User: The target is a DUF2250 domain-containing protein: MKDEEIKLLAKLLSTDPDYLKIMEHLKIANVDYIKNINKYTKIDIDKIQKIILELLDLKIVEEVHLKTVKRTTARLKKQFQVRMHHTYYRLTNLGKLVYRYLRDSK

The starting minibinder is: MGEELHRRLIEEVKEGIRIFEETGLSKKAARILKEVLKEFEAASAEDVFKVLEEVEKRSFSGAYKLVWYLGREILEEIKREEAAQ

Folding the sequences together gives this model.
């Protein structure tokens, strides 16, 4: 991945601190769904929905299909239980790189 | 100051469009930047601040906020260049 791409994404994502808050939560949790993100970040659900859609479009975040989500991925936050009515998200490899760049550049 | 901001902002928005199109990372961001580019190209240099303020208030999207962020960066850069003279 070229530096110019990472820097442009970081600029865009620096325009609102809630981008970084959500990305940081997903980094720690490994995988999560919107209502749980709301619980831990305290960001309004409507705003999280908009941010997640934008992060998906930017390829910073990806959807995780239920049959690929393992119980151990939720261990840090809580015993992973029900997945049938929640869409789960995680950072992509690009998302992890951009998160590190944003965190380090403050 | 308005003329230089207008010129540099157009150049930076074009560069952003190039990057998003070449990477394929976001068709939505590229589309938004193209929309805003047309507005800046249609605006006079004296209206550039009005367009920037309007873009900043548009619907939630990082692409609109990116344009405003770029405008601020360029303005600060111009101020530093003038102070150095």
């Amino acid at each position: 991945m070229k530096d110019e791409e990472i820097k442009l994404l970081a600029k865009l994502l620096s325009t609102d601190p809630d981008y970084l808050k959500i990305m940081e939560h997903l980094k720690i949790a490994n995988v999560d769904y919107i209502k749980n993100i709301n619980k831990y970040t305290k960001i309004d659900i409507d705003k999280i929905q908009k941010i997640i859609l934008e992060l998906l479009d930017l390829k910073i975040v990806e959807e995780v299909h239920l049959k690929t989500v393992k119980r151990t991925t939720a261990r840090l936050k809580k015993q992973f239980q029900v997945r049938m009515h929640h869409t789960y998200y995680r950072l992509t490899n690009l998302g992890k790189l951009v998160y590190r760049y944003l965190r380090d550049s403050k | 100051m308005g003329e230089e901001l207008h010129r540099r902002l157009i150049e930076e928005v074009k560069e952003g469009i190039r990057i998003f199109e070449e990477t394929g990372l976001s068709k939505k961001a590229a589309r938004i930047l193209k929309e805003v580019l047309k507005e800046f190209e249609a605006a006079s240099a004296e209206d550039v601040f009005k367009v920037l303020e309007e873009v900043e208030k548009r619907s939630f999207s990082g692409a609109y906020k990116l344009v405003w962020y770029l405008g601020r960066e360029i303005l600060e850069e111009i101020k530093r260049e003038e102070a150095a003279q």

Where do they meet?

Expert: The site is mostly helical, with target leucines L8, L9, L12, L58 and L94 among charged residues such as E4, K11, E54 and D57. The binder covers it with I19 and F20 from helix 1, L25 and S26 from the following loop, and L66 and Y69 from helix 4. All structures and changes in binding described here are computed, not measured.

User: What does F20->K do?

Expert: It is predicted to impair binding, so the start remains the parent, the best design so far. F20 lies against target L8 and L58, whereas the lysine candidate has no reliable pose. A charge probably fits poorly among these leucines.

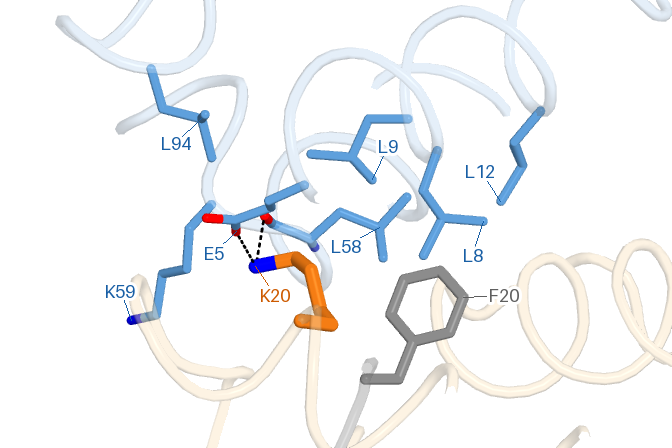
F20->K, with the old side chain gray, the new one orange, and target E5, L8, L9, L12, L58, K59 and L94 blue. Each close-up shows one of several predicted models, with close polar atoms joined by dashes; the text counts only contacts that most of the models share.

User: And L25->I?

Expert: This candidate ranks better and becomes the parent. Isoleucine keeps leucine's packing on target L9 and L94 and its backbone hydrogen bond to K59, while trading packing on K59 for E5 and L58. Its earlier branching may suit this hydrophobic patch. Elsewhere, binder K28 reaches target D57, and binder G62 loses its hydrogen bond to target Y19.

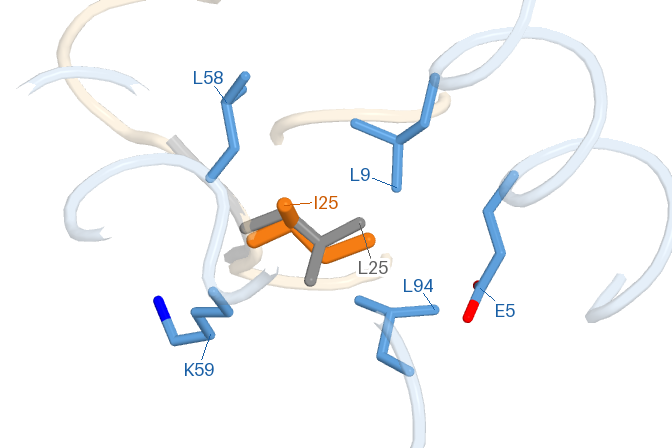
L25->I beside target E5, L9, L58, K59 and L94.

User: What about F20->V + G62->F?

Expert: The pair is expected to reduce affinity sharply and is dropped. In the parent, F20 touches target L8 and L9, and the backbone of G62, in helix 4, bonds to target E54. The candidate cannot be placed with confidence. Lost packing or crowding could be responsible, but neither mutation is isolated.

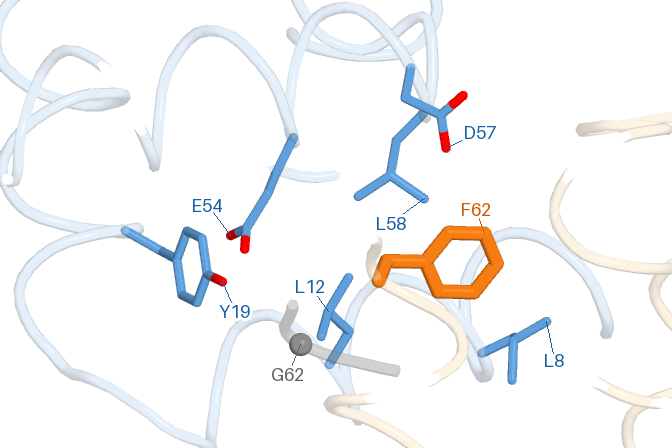
G62->F with target L8, L12, Y19, E54, D57 and L58.

User: How does S26->K + K28->N fare?

Expert: It ranks far worse, so the parent stays. S26 and helix 2 residue K28 both rest on target D57, with the serine also donating a hydrogen bond. No dependable pose emerges after the change. Disrupting that snug polar contact is a plausible cause, though the two effects cannot be separated.

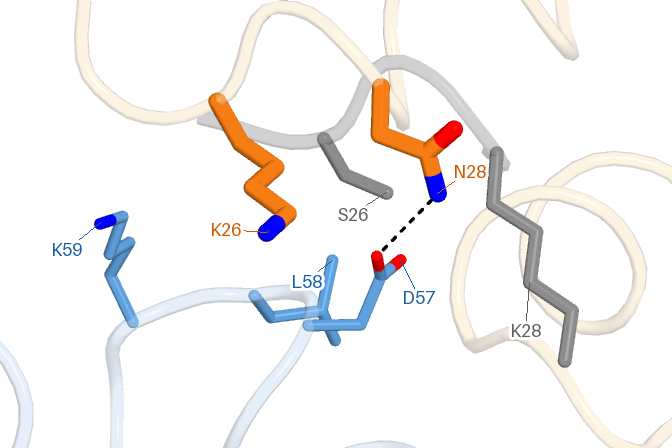
S26->K + K28->N near target D57, L58 and K59.

User: What happens with A63->M?

Expert: Predicted binding is about the same, and alanine is retained. In helix 4, A63 only grazes target L12 and E54. Methionine packs against L12, but binder I25 loses contact with target L9, so the changes may cancel.

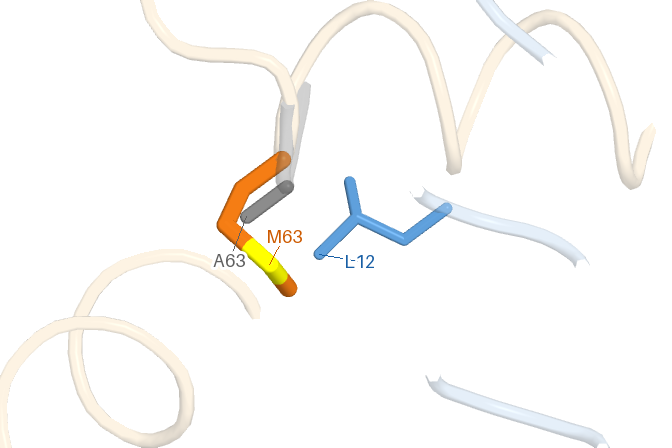
A63->M next to target L12.

User: And I19->M?

Expert: It is predicted to weaken binding and is set aside. I19 spans target E4, E5 and L8, while methionine reaches only E5 and L8. Binder R18 also loses its salt bridge to target E4, and binder I25 its contact with target E5. These losses apparently outweigh separating binder E22 from the like-charged target E4.

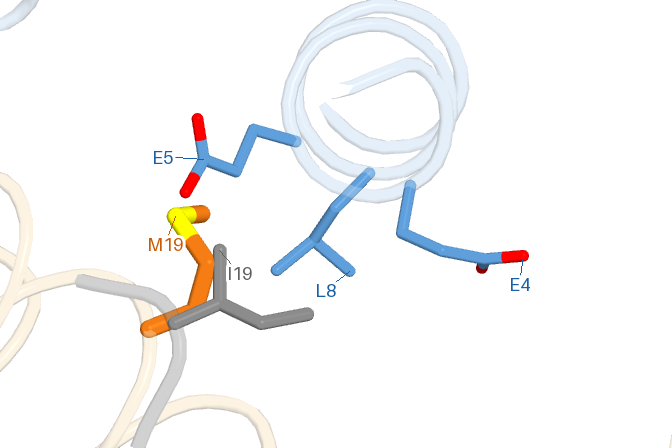
I19->M with target E4, E5 and L8.

User: What does F60->D do?

Expert: This mutation is expected to enhance affinity and is carried forward. In the parent, the loop phenylalanine lies on target K47, K50 and I51; aspartate just brushes K50 and E54. A negative charge may suit the nearby lysines, though no salt bridge appears. Meanwhile, binder I25 gains packing on target K59, and binder K65 loses its salt bridge to target D16.

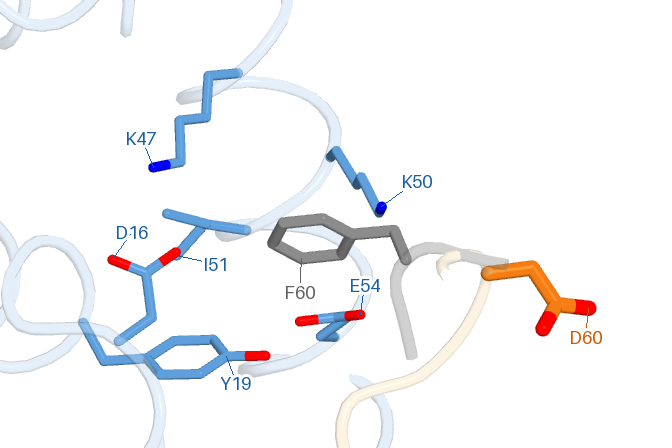
F60->D among target D16, Y19, K47, K50, I51 and E54.

User: How about R18->V?

Expert: The candidate ranks worse, so arginine stays. From helix 1, R18 forms a salt bridge with target E4, whereas the short, neutral valine makes no lasting contact. Binder F20 also loses target L9. The charge pair seems to help hold this helix in place.

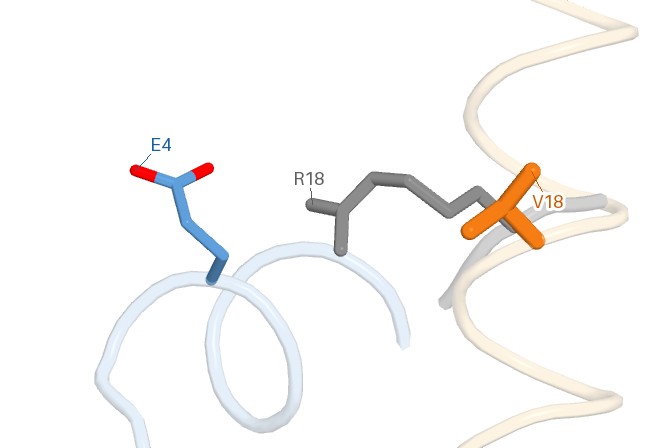
R18->V near target E4.

User: And I19->V?

Expert: Valine is predicted to impair binding and is not kept. One carbon smaller, it still meets target E5 and L8 but no longer E4. Methionine loses the same contact, suggesting that isoleucine's shape matters beyond its hydrophobicity.

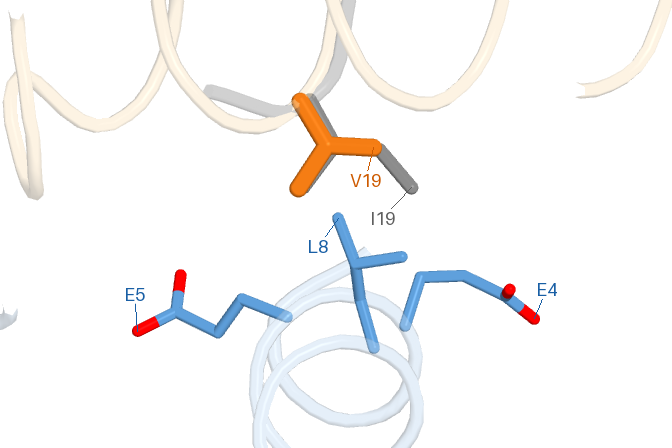
I19->V beside target E4, E5 and L8.

User: What comes of L66->K?

Expert: It is predicted to weaken binding greatly, leaving the parent unchanged. L66 nestles against target L8, K11 and L12, while the candidate's placement is uncertain. Lysine would probably bury a charge among leucines, close to the positive K11.

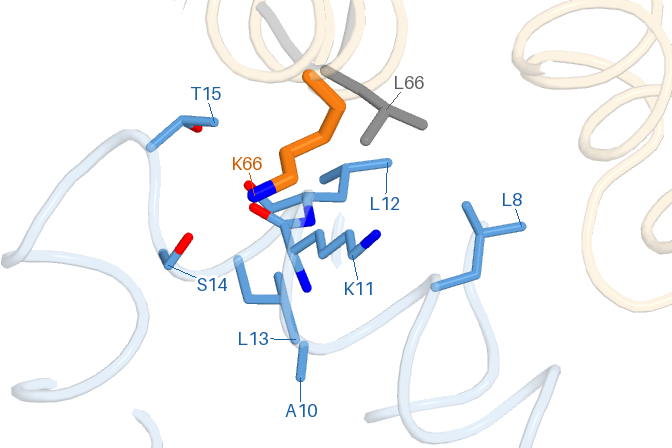
L66->K, overlaid on the parent's pose, with target residues including L8, K11, L12 and T15.

User: And L66->D?

Expert: That ranks far worse too, and leucine remains. Aspartate could in principle pair with target K11, yet no trustworthy pose replaces the packing on L8, K11 and L12. Since both charges fare badly, the position probably needs a nonpolar side chain.

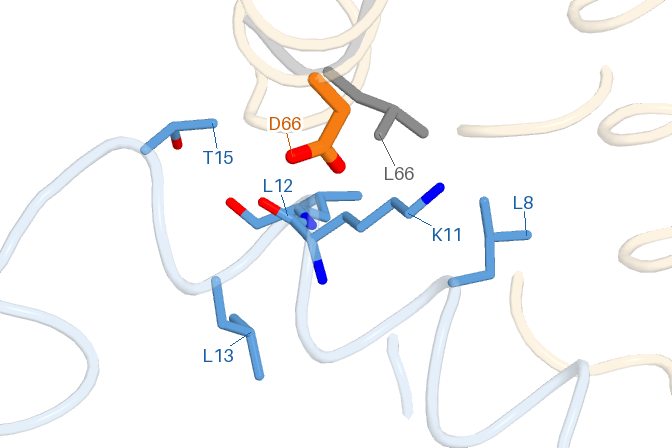
L66->D, overlaid on the parent's pose, with target L8, K11, L12, L13 and T15.

User: What about L70->T?

Expert: Expected affinity is essentially unchanged, so the parent stands. L70, in helix 4, hardly reaches target K11, and threonine adds a hydrogen bond to it. That bond may gain little because it replaces bonds to water.

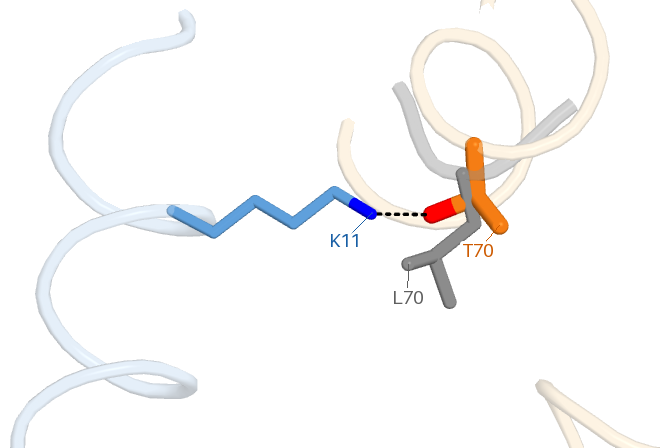
L70->T next to target K11.

User: How does I25->A fare?

Expert: It is expected to reduce affinity substantially and is discarded. I25 packs against target E5, L9, L58, K59 and L94, with a backbone hydrogen bond to K59. Alanine only skims the surface and loses that bond, suggesting that the larger side chain both fills the patch and positions the loop.

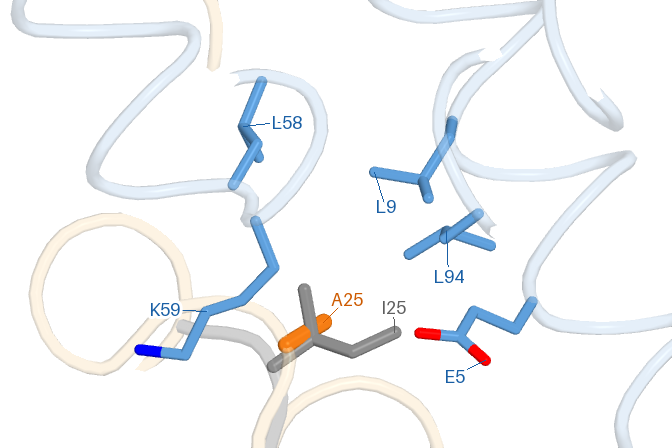
I25->A with target E5, L9, L58, K59 and L94.

User: What does A29->Y do?

Expert: The candidate ranks far worse, so alanine stays. A29, in helix 2, has only a glancing contact with target D57. Tyrosine packs on target L12 and L58 and hydrogen-bonds to E54, and binder F20 and K65 gain contacts too. However, binder I25 loses its packing on target K59 and L94, so the bulky ring may wedge the loop out of position.

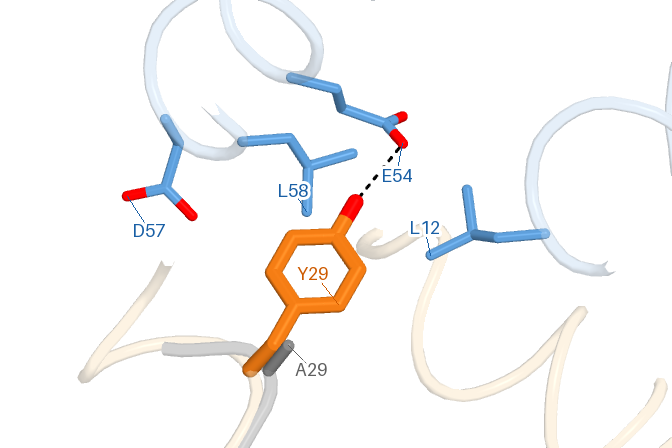
A29->Y among target L12, E54, D57 and L58.

User: And F40->L + W68->V?

Expert: Together they are predicted to improve binding, and both enter the parent. Neither position 40 in helix 2 nor 68 in helix 4 touches the target consistently, before or after, so contacts do not explain the result. Smaller side chains might let the binder's helices settle differently, but neither mutation can be credited alone.

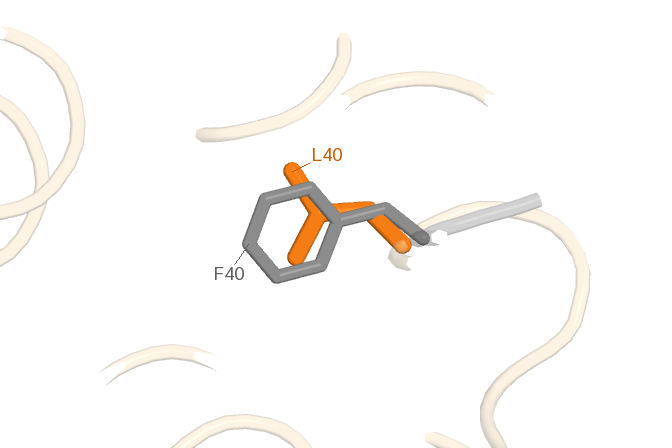
F40->L, with no target residue close enough to draw.

User: What happens with F20->M?

Expert: Binding is predicted to weaken, and phenylalanine is kept. Its ring covers target L8 and L9, whereas methionine holds only L8. Binder I25 loses target L94, and binder S59 its backbone hydrogen bond to target K50, although binder K65 regains target D16. A flexible chain seems a poor substitute for the broad, rigid ring.

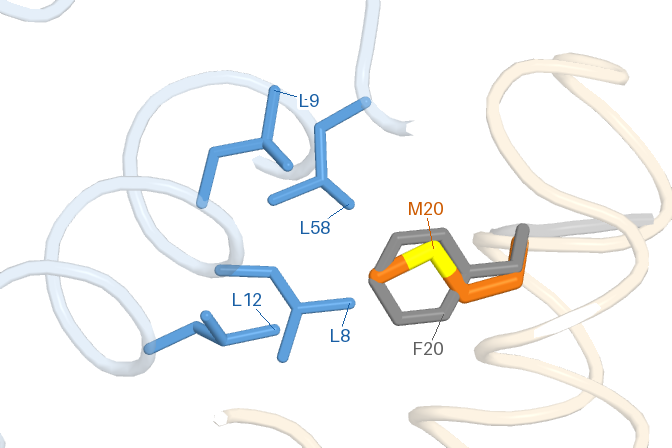
F20->M beside target L8, L9, L12 and L58.

User: How about G2->L + L70->I?

Expert: This candidate ranks about level with the parent and is not adopted. Position 2, in helix 1, has no stable target contact with either residue, and isoleucine at 70 gives up only a faint touch on target K11. Both positions appear peripheral.

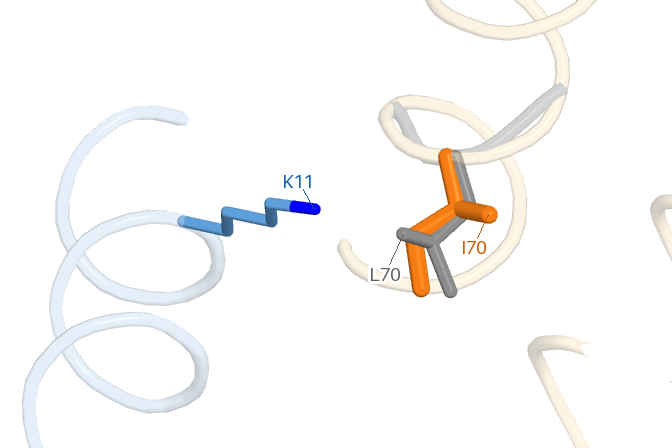
L70->I near target K11.

User: Which design ranks best overall?

Expert: The one carrying L25->I + F40->L + F60->D + W68->V, which ranks far better than the start and has a confidently predicted interface.

Its sequence is: MGEELHRRLIEEVKEGIRIFEETGISKKAARILKEVLKELEAASAEDVFKVLEEVEKRSDSGAYKLVVYLGREILEEIKREEAAQ

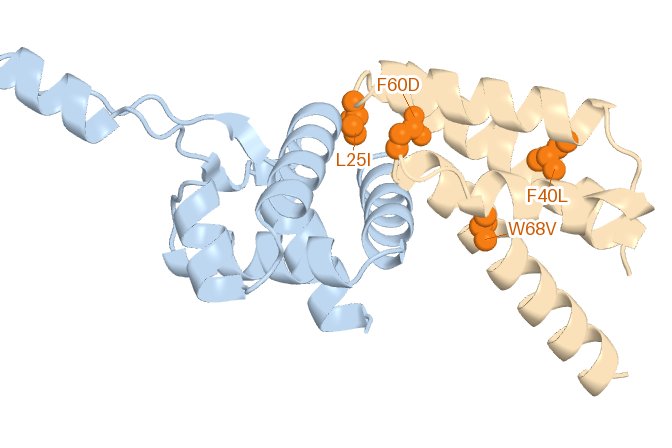
The final complex, with the target pale blue, the binder pale orange, and side chains that differ from the start as orange spheres.

User: What does this target want from a binder?

Expert: The predictions favor well-fitted hydrophobic side chains over the target's leucines: isoleucine at binder positions 19 and 25, phenylalanine at 20 and leucine at 66. Around them, they favor binder R18 pairing with target E4, and aspartate over phenylalanine at 60, near target K50. The best design also keeps binder S26 hydrogen-bonded to target D57, binder E73 paired with target K11, and backbone bonds to target K50, E54 and K59. Away from the interface, binder L40 and V68 are favored as a pair.

The changes to avoid in the binder are lysine at 20, either charge at 66, smaller or more flexible residues at 19 and 20, alanine at 25 and a bulky ring at 29. Extra contacts alone bring no predicted gain at 29, 63 or 70, and keeping I25 seated appears to matter more.